The target was the type II bacterial toxin-antitoxin system ParE-like toxin domain-containing protein from Bacillales.

Target sequence, possibly a single domain: MSKDLLPYQLSKRAGKRLKKIRNSDQPLYQKMNEVITSIRIDPDIGEAKKGDLKGYSCVDVHHRGTNYEICYTVEENEEGELVLVVLLGPRENFYPELKRYLGL

Starting nanobody sequence, numbered sequentially like the target: EVQLVESGGGLVQPGRSLTLSCAASGFTISNRLMGWYRQAPGKQRELVAAIRVRRTKYADSVKGRFTISRDNAKNSIYLQMNSLRPEDTALYYCAKLPSSNSRVFENIKADYWGQGTQVTVSS

The two are predicted to dock like this:
Amino acid sequence: MSKDLLPYQLSKRAGKRLKKIRNSDQPLYQKMNEVITSIRIDPDIGEAKKGDLKGYSCVDVHHRGTNYEICYTVEENEEGELVLVVLLGPRENFYPELKRYLGL
Amino acid sequence: EVQLVESGGGLVQPGRSLTLSCAASGFTISNRLMGWYRQAPGKQRELVAAIRVRRTKYADSVKGRFTISRDNAKNSIYLQMNSLRPEDTALYYCAKLPSSNSRVFENIKADYWGQGTQVTVSS
Repeated sequence: MSKDLLPYQLSKRAGKRLKKIRNSDQPLYQKMNEVITSIRIDPDIGEAKKGDLKGYSCVDVHHRGTNYEICYTVEENEEGELVLVVLLGPRENFYPELKRYLGL
Repeated sequence: EVQLVESGGGLVQPGRSLTLSCAASGFTISNRLMGWYRQAPGKQRELVAAIRVRRTKYADSVKGRFTISRDNAKNSIYLQMNSLRPEDTALYYCAKLPSSNSRVFENIKADYWGQGTQVTVSS
């Protein structure tokens, strides 16, 4: 089961936020990890972005009246494909923050 | 040096089965997007089946008849083709597809191609 998942990494900011979520909202933490696992199974489930964000995909996560986004990309190295989770958080101001984080 | 070597093609009667094999060298197929394409004379090359980790995808024309599989230990992929029809006649290529977050059936480019193995379905 676990050997059938792409490897993944969290960006520094995504990792910090996920740790904060773990401490403040355990159900959201669990839901975020389930979505990341789904991405690792099939990276095509996300909505591919256009324009400045071409090459990135996002999945919406709805939780207790708030919409969250998980943004990722698929990179390839000598050992194969790897999912990089670039940013996650509330949808409000998500995309301007994502662009600033990517230097766009 | 990257190589993809297909085998298993041939002349078969309609309704019969064939298994195509593709051995990869120069890279490992684990955690990579791999696929089978085919090209009939006078037509564009089309993706028939693709495999990534444990997800498989198929062209509508072959669903239920063809099965793609992977053996990481042999660094190989396979295409089991059942209930073959004359319309399946084509040169079949093994391919390593580029990494993508997008739908695999919209991508007709590959990073590496094999030489192809001919499948001819005729009485």

All structures and binding outcomes described here were computed by a prediction model rather than measured.

In round 1, following R54→N + N101→V, the target was predicted to be bound worse than by the starting design. The binder's R54, in CDR2, had rested against target D4 and I41. Its N101, in CDR3, had hydrogen-bonded to target S57 and the backbone of G55 while lying against V74. Asparagine has less reach than arginine, and valine cannot form side-chain hydrogen bonds. Either loss could have mattered, but the variant had no reliable binding pose to inspect, and it was dropped.

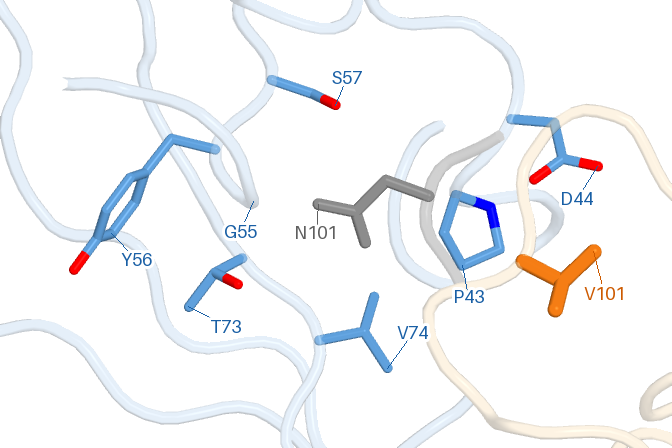
N101→V is overlaid on the earlier pose, with the old side chain gray, the new one orange and target residues, including G55, S57 and V74, blue. These views use one predicted model apiece and draw its polar contacts as dashes; the text goes by what most predictions agree on, which may be fewer bonds.

In round 2, L33→R + N101→R lowered predicted binding. The binder's L33, in CDR1, had only grazed target E81, while N101 had made short polar contacts around target S57. Two long, charged side chains may have been hard to accommodate even near acidic residues, though their placement was uncertain. The starting design stayed.

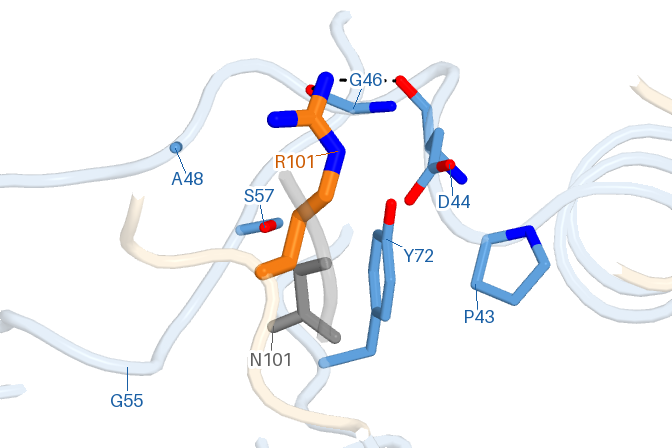
N101→R is shown with target P43, D44, G55, S57 and Y72.

Round 3, N31→H + R54→N + S100→G + R103→K, seemed to help binding in the model. In CDR1, H31 kept the backbone-to-backbone hydrogen bond with target E81 and the packing on L6, and added a hydrogen bond to D4 and contact with P7. A histidine ring offers both a flat surface and polar nitrogens, which plausibly suited this mixed patch. In CDR3, S100 had barely met the target, whereas G100 hydrogen-bonded through its backbone to target E81. The binder's N54 only brushed target D4, and position 103 had no steady contact before or after. No single substitution could take the credit, and all four were carried forward in the best design so far.

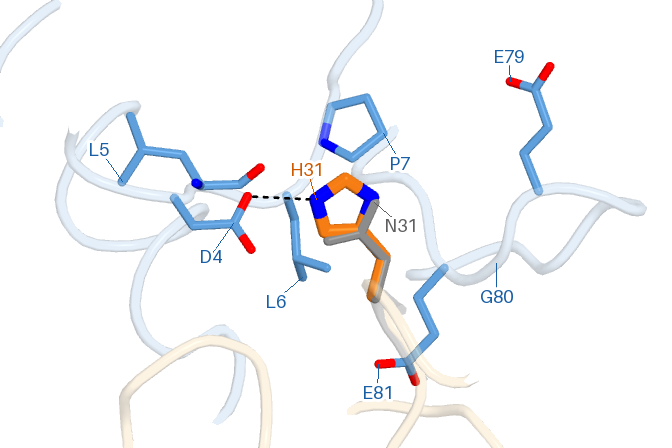
N31→H is shown with target D4, L6, P7 and E81.

In round 4, following H31→N + R32→Q + V53→F + N101→L, predicted binding was far worse than for the best design so far. The binder's R32, in CDR1, had formed a salt bridge with target E76, hydrogen-bonded to the backbones of N77 and E78, and lain against G80. Neutral glutamine could not supply that salt bridge. The variant also lost the ring at 31 and altered side chains that had packed near target L6 and V74. With no dependable pose, these effects could not be separated.

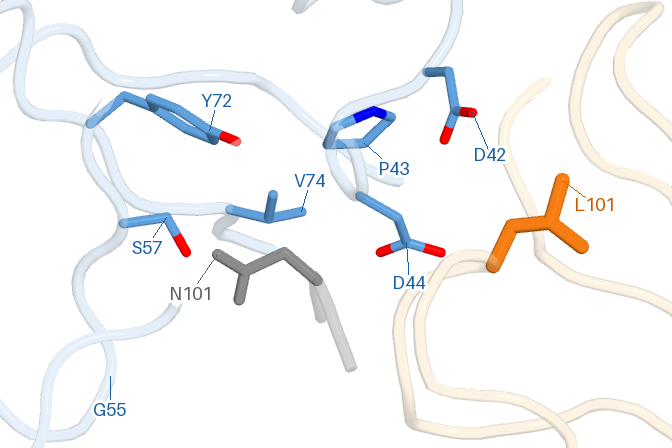
N101→L is overlaid on the earlier pose near target P43, S57 and V74.

In round 5, R52→P alone sharply lowered predicted binding. This CDR2 arginine had rested on target P43 and formed salt bridges with D44 and E81, linking loops far apart in sequence. Proline has neither the charge nor the reach for that role, and its rigid backbone may also have distorted CDR2.

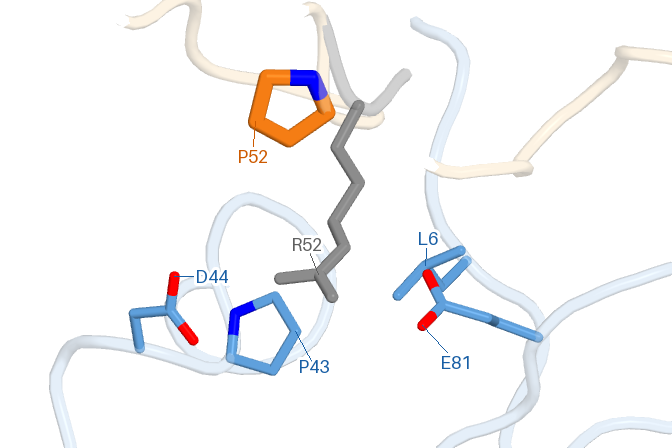
R52→P is overlaid on the earlier pose near target P43, D44 and E81.

Round 6, V53→Y, appeared to hurt modelled binding. The compact CDR2 valine had nestled against target D4, L5 and L6. The variant could not be placed with confidence, but a reasonable inference was that this loop near the target's N-terminus accommodated a large aromatic ring poorly.

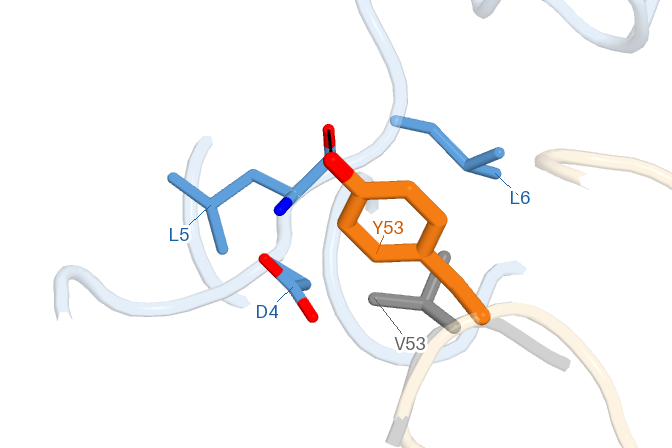
V53→Y is shown with target D4, L5 and L6.

In round 7, following S102→D, the target was expected to be bound about as well as by the best design so far. Both serine and aspartate at this CDR3 position only skimmed target D44, which probably explained why an added negative charge was tolerated. The substitution was not kept.

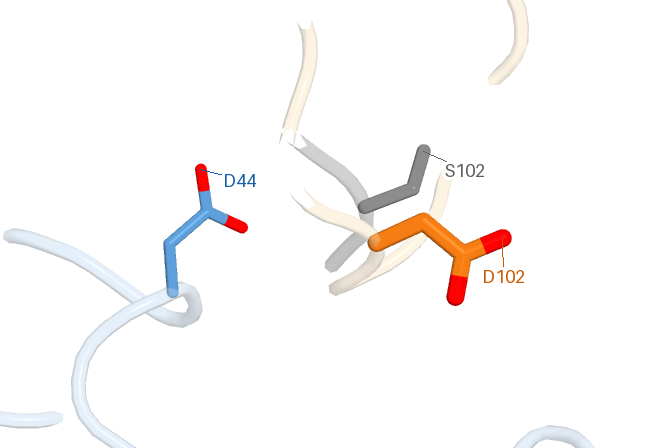
S102→D is shown with target D44.

In round 8, R32→Y reduced predicted binding, and no clear pose emerged. Tyrosine can pack and donate a hydrogen bond, but it has no positive charge for target E76. Its bulk was apparently no substitute for arginine's polar contacts along the adjoining loop.

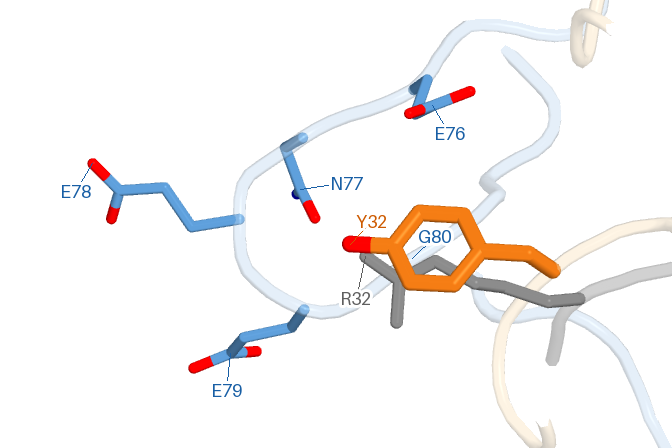
R32→Y is shown with target residues E76 to G80.

Round 9, R32→Q + N54→S + K57→R + S102→D, seemed to hurt predicted binding badly. The binder's N54 and S102 had hardly touched the target, and arginine at CDR2 position 57 preserved the charge that had paired with target D44. Suspicion therefore fell mainly on the loss of R32's salt bridge, although the variant gave no trustworthy structure to confirm this.

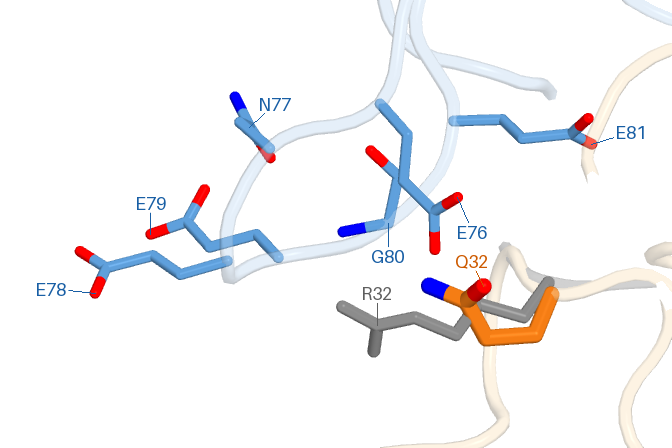
R32→Q is overlaid on the earlier pose near target residues E76 to E81.

In round 10, following R32→K, the target was predicted to be bound far worse than by the best design so far. Lysine kept the positive charge, yet the pose became uncertain, so charge alone was evidently insufficient. Arginine's flat guanidinium group donates hydrogen bonds in several directions, which probably let it engage target E76 and the backbones of N77 and E78 together in a way lysine could not.

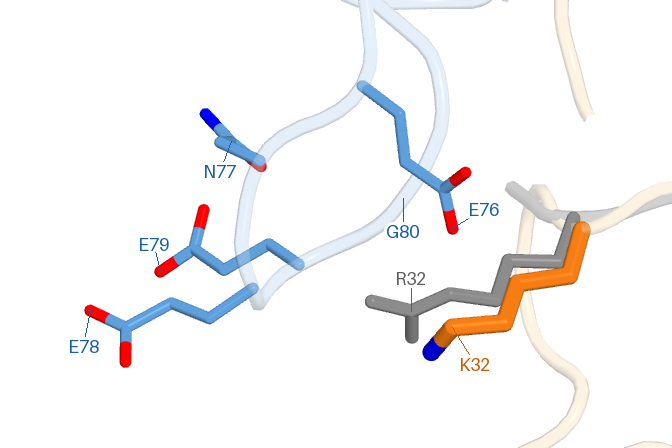
R32→K is shown with target E76, N77, E78 and G80.

In round 11, H31→Y + R32→A + R52→W + S99→R greatly lowered computed binding. The variant gave up the arginines that had paired with target E76, D44 and E81. It also enlarged H31 and the CDR3 residue S99, which had fitted against target E76 and E81 and hydrogen-bonded to E76. No reliable pose was found, and a new arginine at 99 did not make up for the other changes.

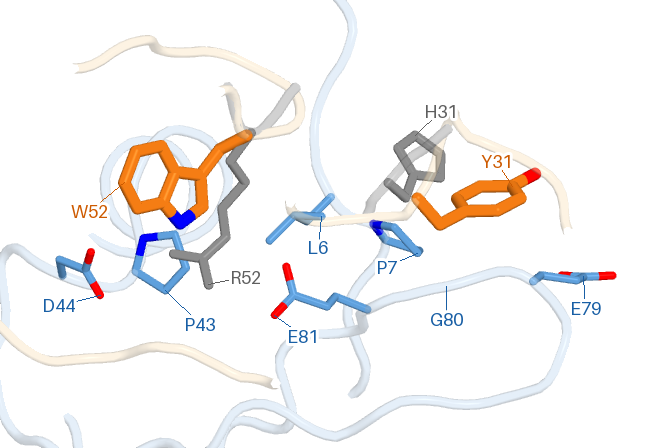
H31→Y + R52→W is overlaid on the earlier pose near target L6, P7, P43, D44 and E81.

Round 12, R32→K + N101→Y, looked very damaging to predicted binding. In the best design so far, N101 lay against target P43 and V74 and hydrogen-bonded to target S57. Lysine at 32 had already caused a large loss alone, so this poorly placed variant said little about tyrosine, except that it provided no rescue.

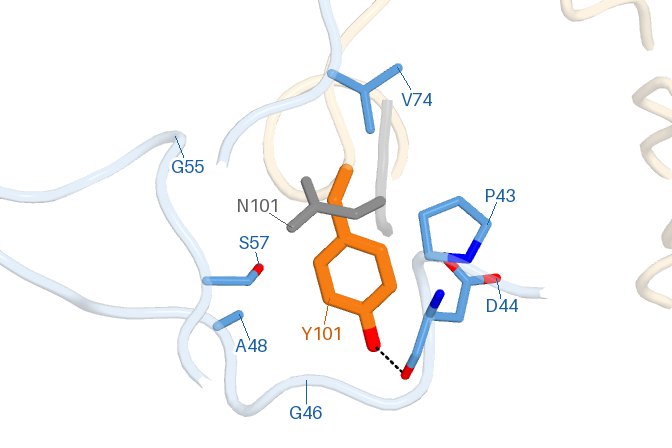
N101→Y is shown with target P43, D44, S57 and V74.

In round 13, following L33→Y + R52→F, modelled binding was far worse than for the best design so far, with no settled pose. Phenylalanine might still have covered target P43, but it could not form salt bridges with D44 and E81. That reading agreed with the proline result, although crowding from tyrosine at binder position 33 could also have contributed.

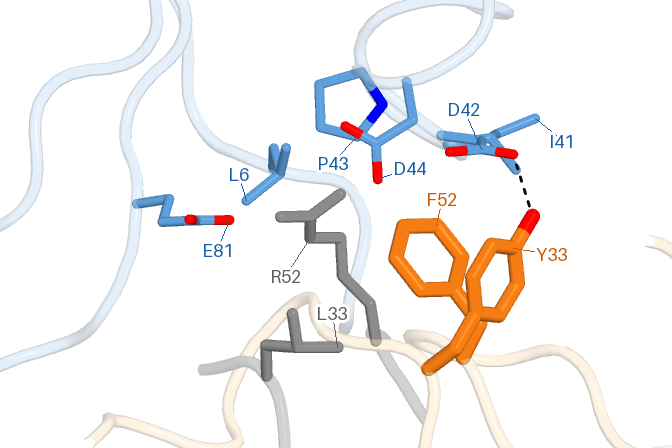
L33→Y + R52→F is shown with target L6, P43, D44 and E81.

In round 14, K57→Y + N101→V raised predicted binding. The binder's Y57 exchanged a salt bridge with target D44 for a hydrogen bond to D42 and packing against both aspartates. V101 gave up its predecessor's hydrogen bond but packed broadly on target G55, Y56, S57, Y72, T73 and V74, a surface formed largely by strands that plausibly suited a small, branched, nonpolar side chain. In this design the binder's K103 also reached target D44 and G46.

Both substitutions were carried forward, and neither was tested alone. The best design so far now contained N54 and V101, the pair that had fared worse in round 1. Their effect may have depended on the surrounding substitutions, or been outweighed by them.

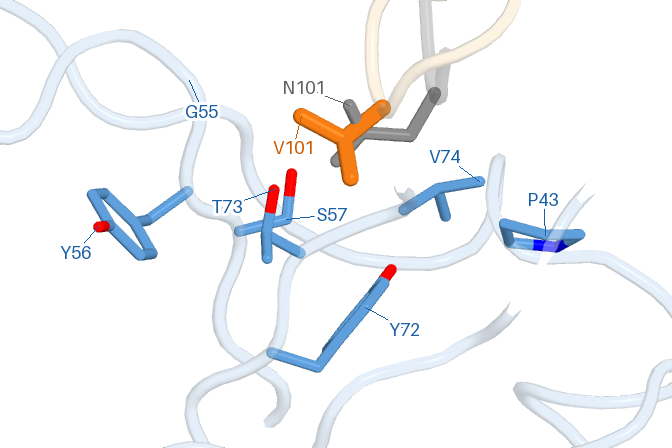
N101→V is shown with target G55, Y56, S57, Y72, T73 and V74.

Round 15, R32→Q + Y57→K, seemed to hurt binding severely in the model. It removed the binder's new ring beside target D42 and D44, along with the charge facing E76. No pose was dependable, but lysine at 57 had been compatible with earlier complexes, making the loss of R32 the likelier main cause.

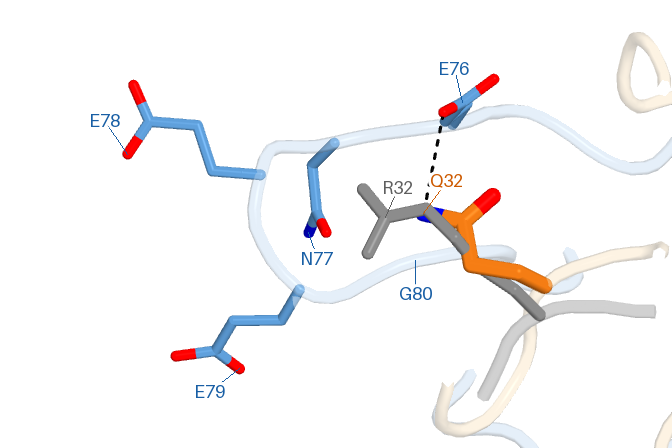
R32→Q is shown with target residues E76 to G80.

In round 16, following V53→K + R55→N + S99→H + K103→I, the target was expected to be bound far worse than by the best design so far. The binder lost the charges behind two salt bridges, from R55 in CDR2 to target D42 and from K103 to target D44. Larger side chains also replaced V53, beside target L6, and S99, beside target E76 and E81. Weaker attraction and crowding were both plausible, but the uncertain pose left the cause open.

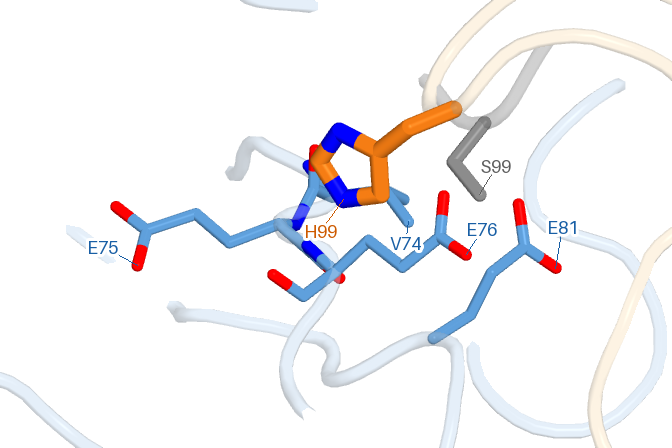
S99→H is overlaid on the earlier pose near target V74, E76 and E81.

In round 17, R32→T + K96→E steeply lowered predicted binding. The binder's R32 and its CDR3 residue K96 had both formed salt bridges with target E76. The variant, which could not be placed reliably, removed both positive partners and introduced a negative charge that probably repelled that glutamate.

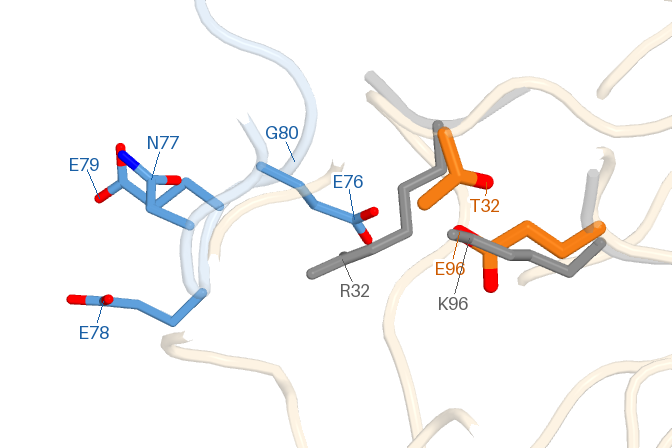
R32→T + K96→E is overlaid on the earlier pose near target residues E76 to G80.

Round 18, L33→V, appeared to help predicted binding and was kept. Like leucine, valine only grazed target E81, so its own contacts did not explain the gain. Elsewhere, the binder's N54 now packed on target D4, perhaps because the smaller CDR1 side chain let the neighbouring loop settle differently.

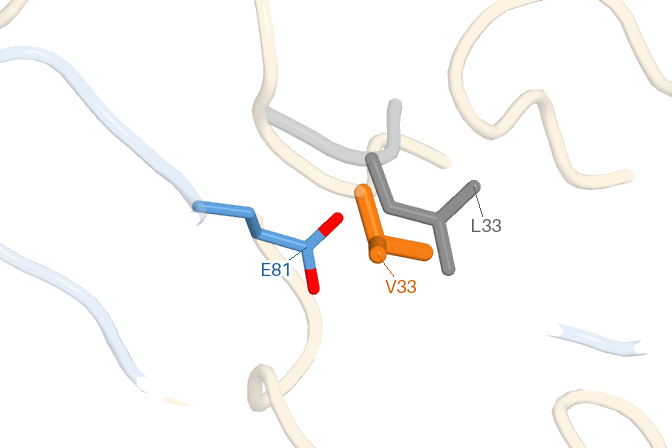
L33→V is shown with target E81.

The best design overall carried N31→H + L33→V + R54→N + K57→Y + S100→G + N101→V + R103→K. It was predicted to bind far better than the starting design, with moderate confidence in its modelled interface.

Final sequence: EVQLVESGGGLVQPGRSLTLSCAASGFTISHRVMGWYRQAPGKQRELVAAIRVNRTYYADSVKGRFTISRDNAKNSIYLQMNSLRPEDTALYYCAKLPSGVSKVFENIKADYWGQGTQVTVSS

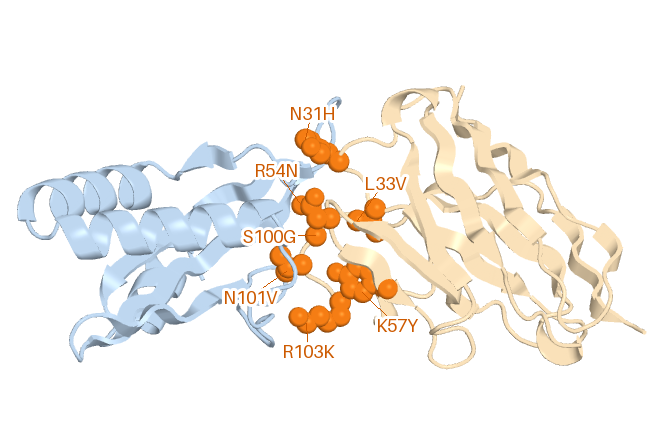
The whole final complex is shown with the target pale blue, the binder pale orange and the side chains that differ from the start as orange spheres.

The predictions favored a binder that met the target's acidic residues with well-placed positive side chains. The clearest cases were R32, against target E76 and the following loop backbone, and R52, between target D44 and E81. Every variant that replaced either fared worse, even with lysine at 32. The binder's R55 and K96 added salt bridges to target D42 and E76, respectively, though neither was tested alone.

Around those charges, the predictions favored compact nonpolar side chains: V53 against target D4 and L6, V101 against the surface around target Y56 and V74, and V33 at the margin. Hydrogen bonds completed the final interface, from H31 to target D4 and the L5 and E81 backbones, N54 to the D4 and I41 backbones, Y57 to D44, S99 to E76 and E81, and K103 to the D44 and G46 backbones. Support for these polar residues and for V101 came only from combined substitutions. The predictions argued against replacing either key arginine or placing a bulky ring at binder position 53 and, less directly, against a large side chain at 99 or a negative charge at 96.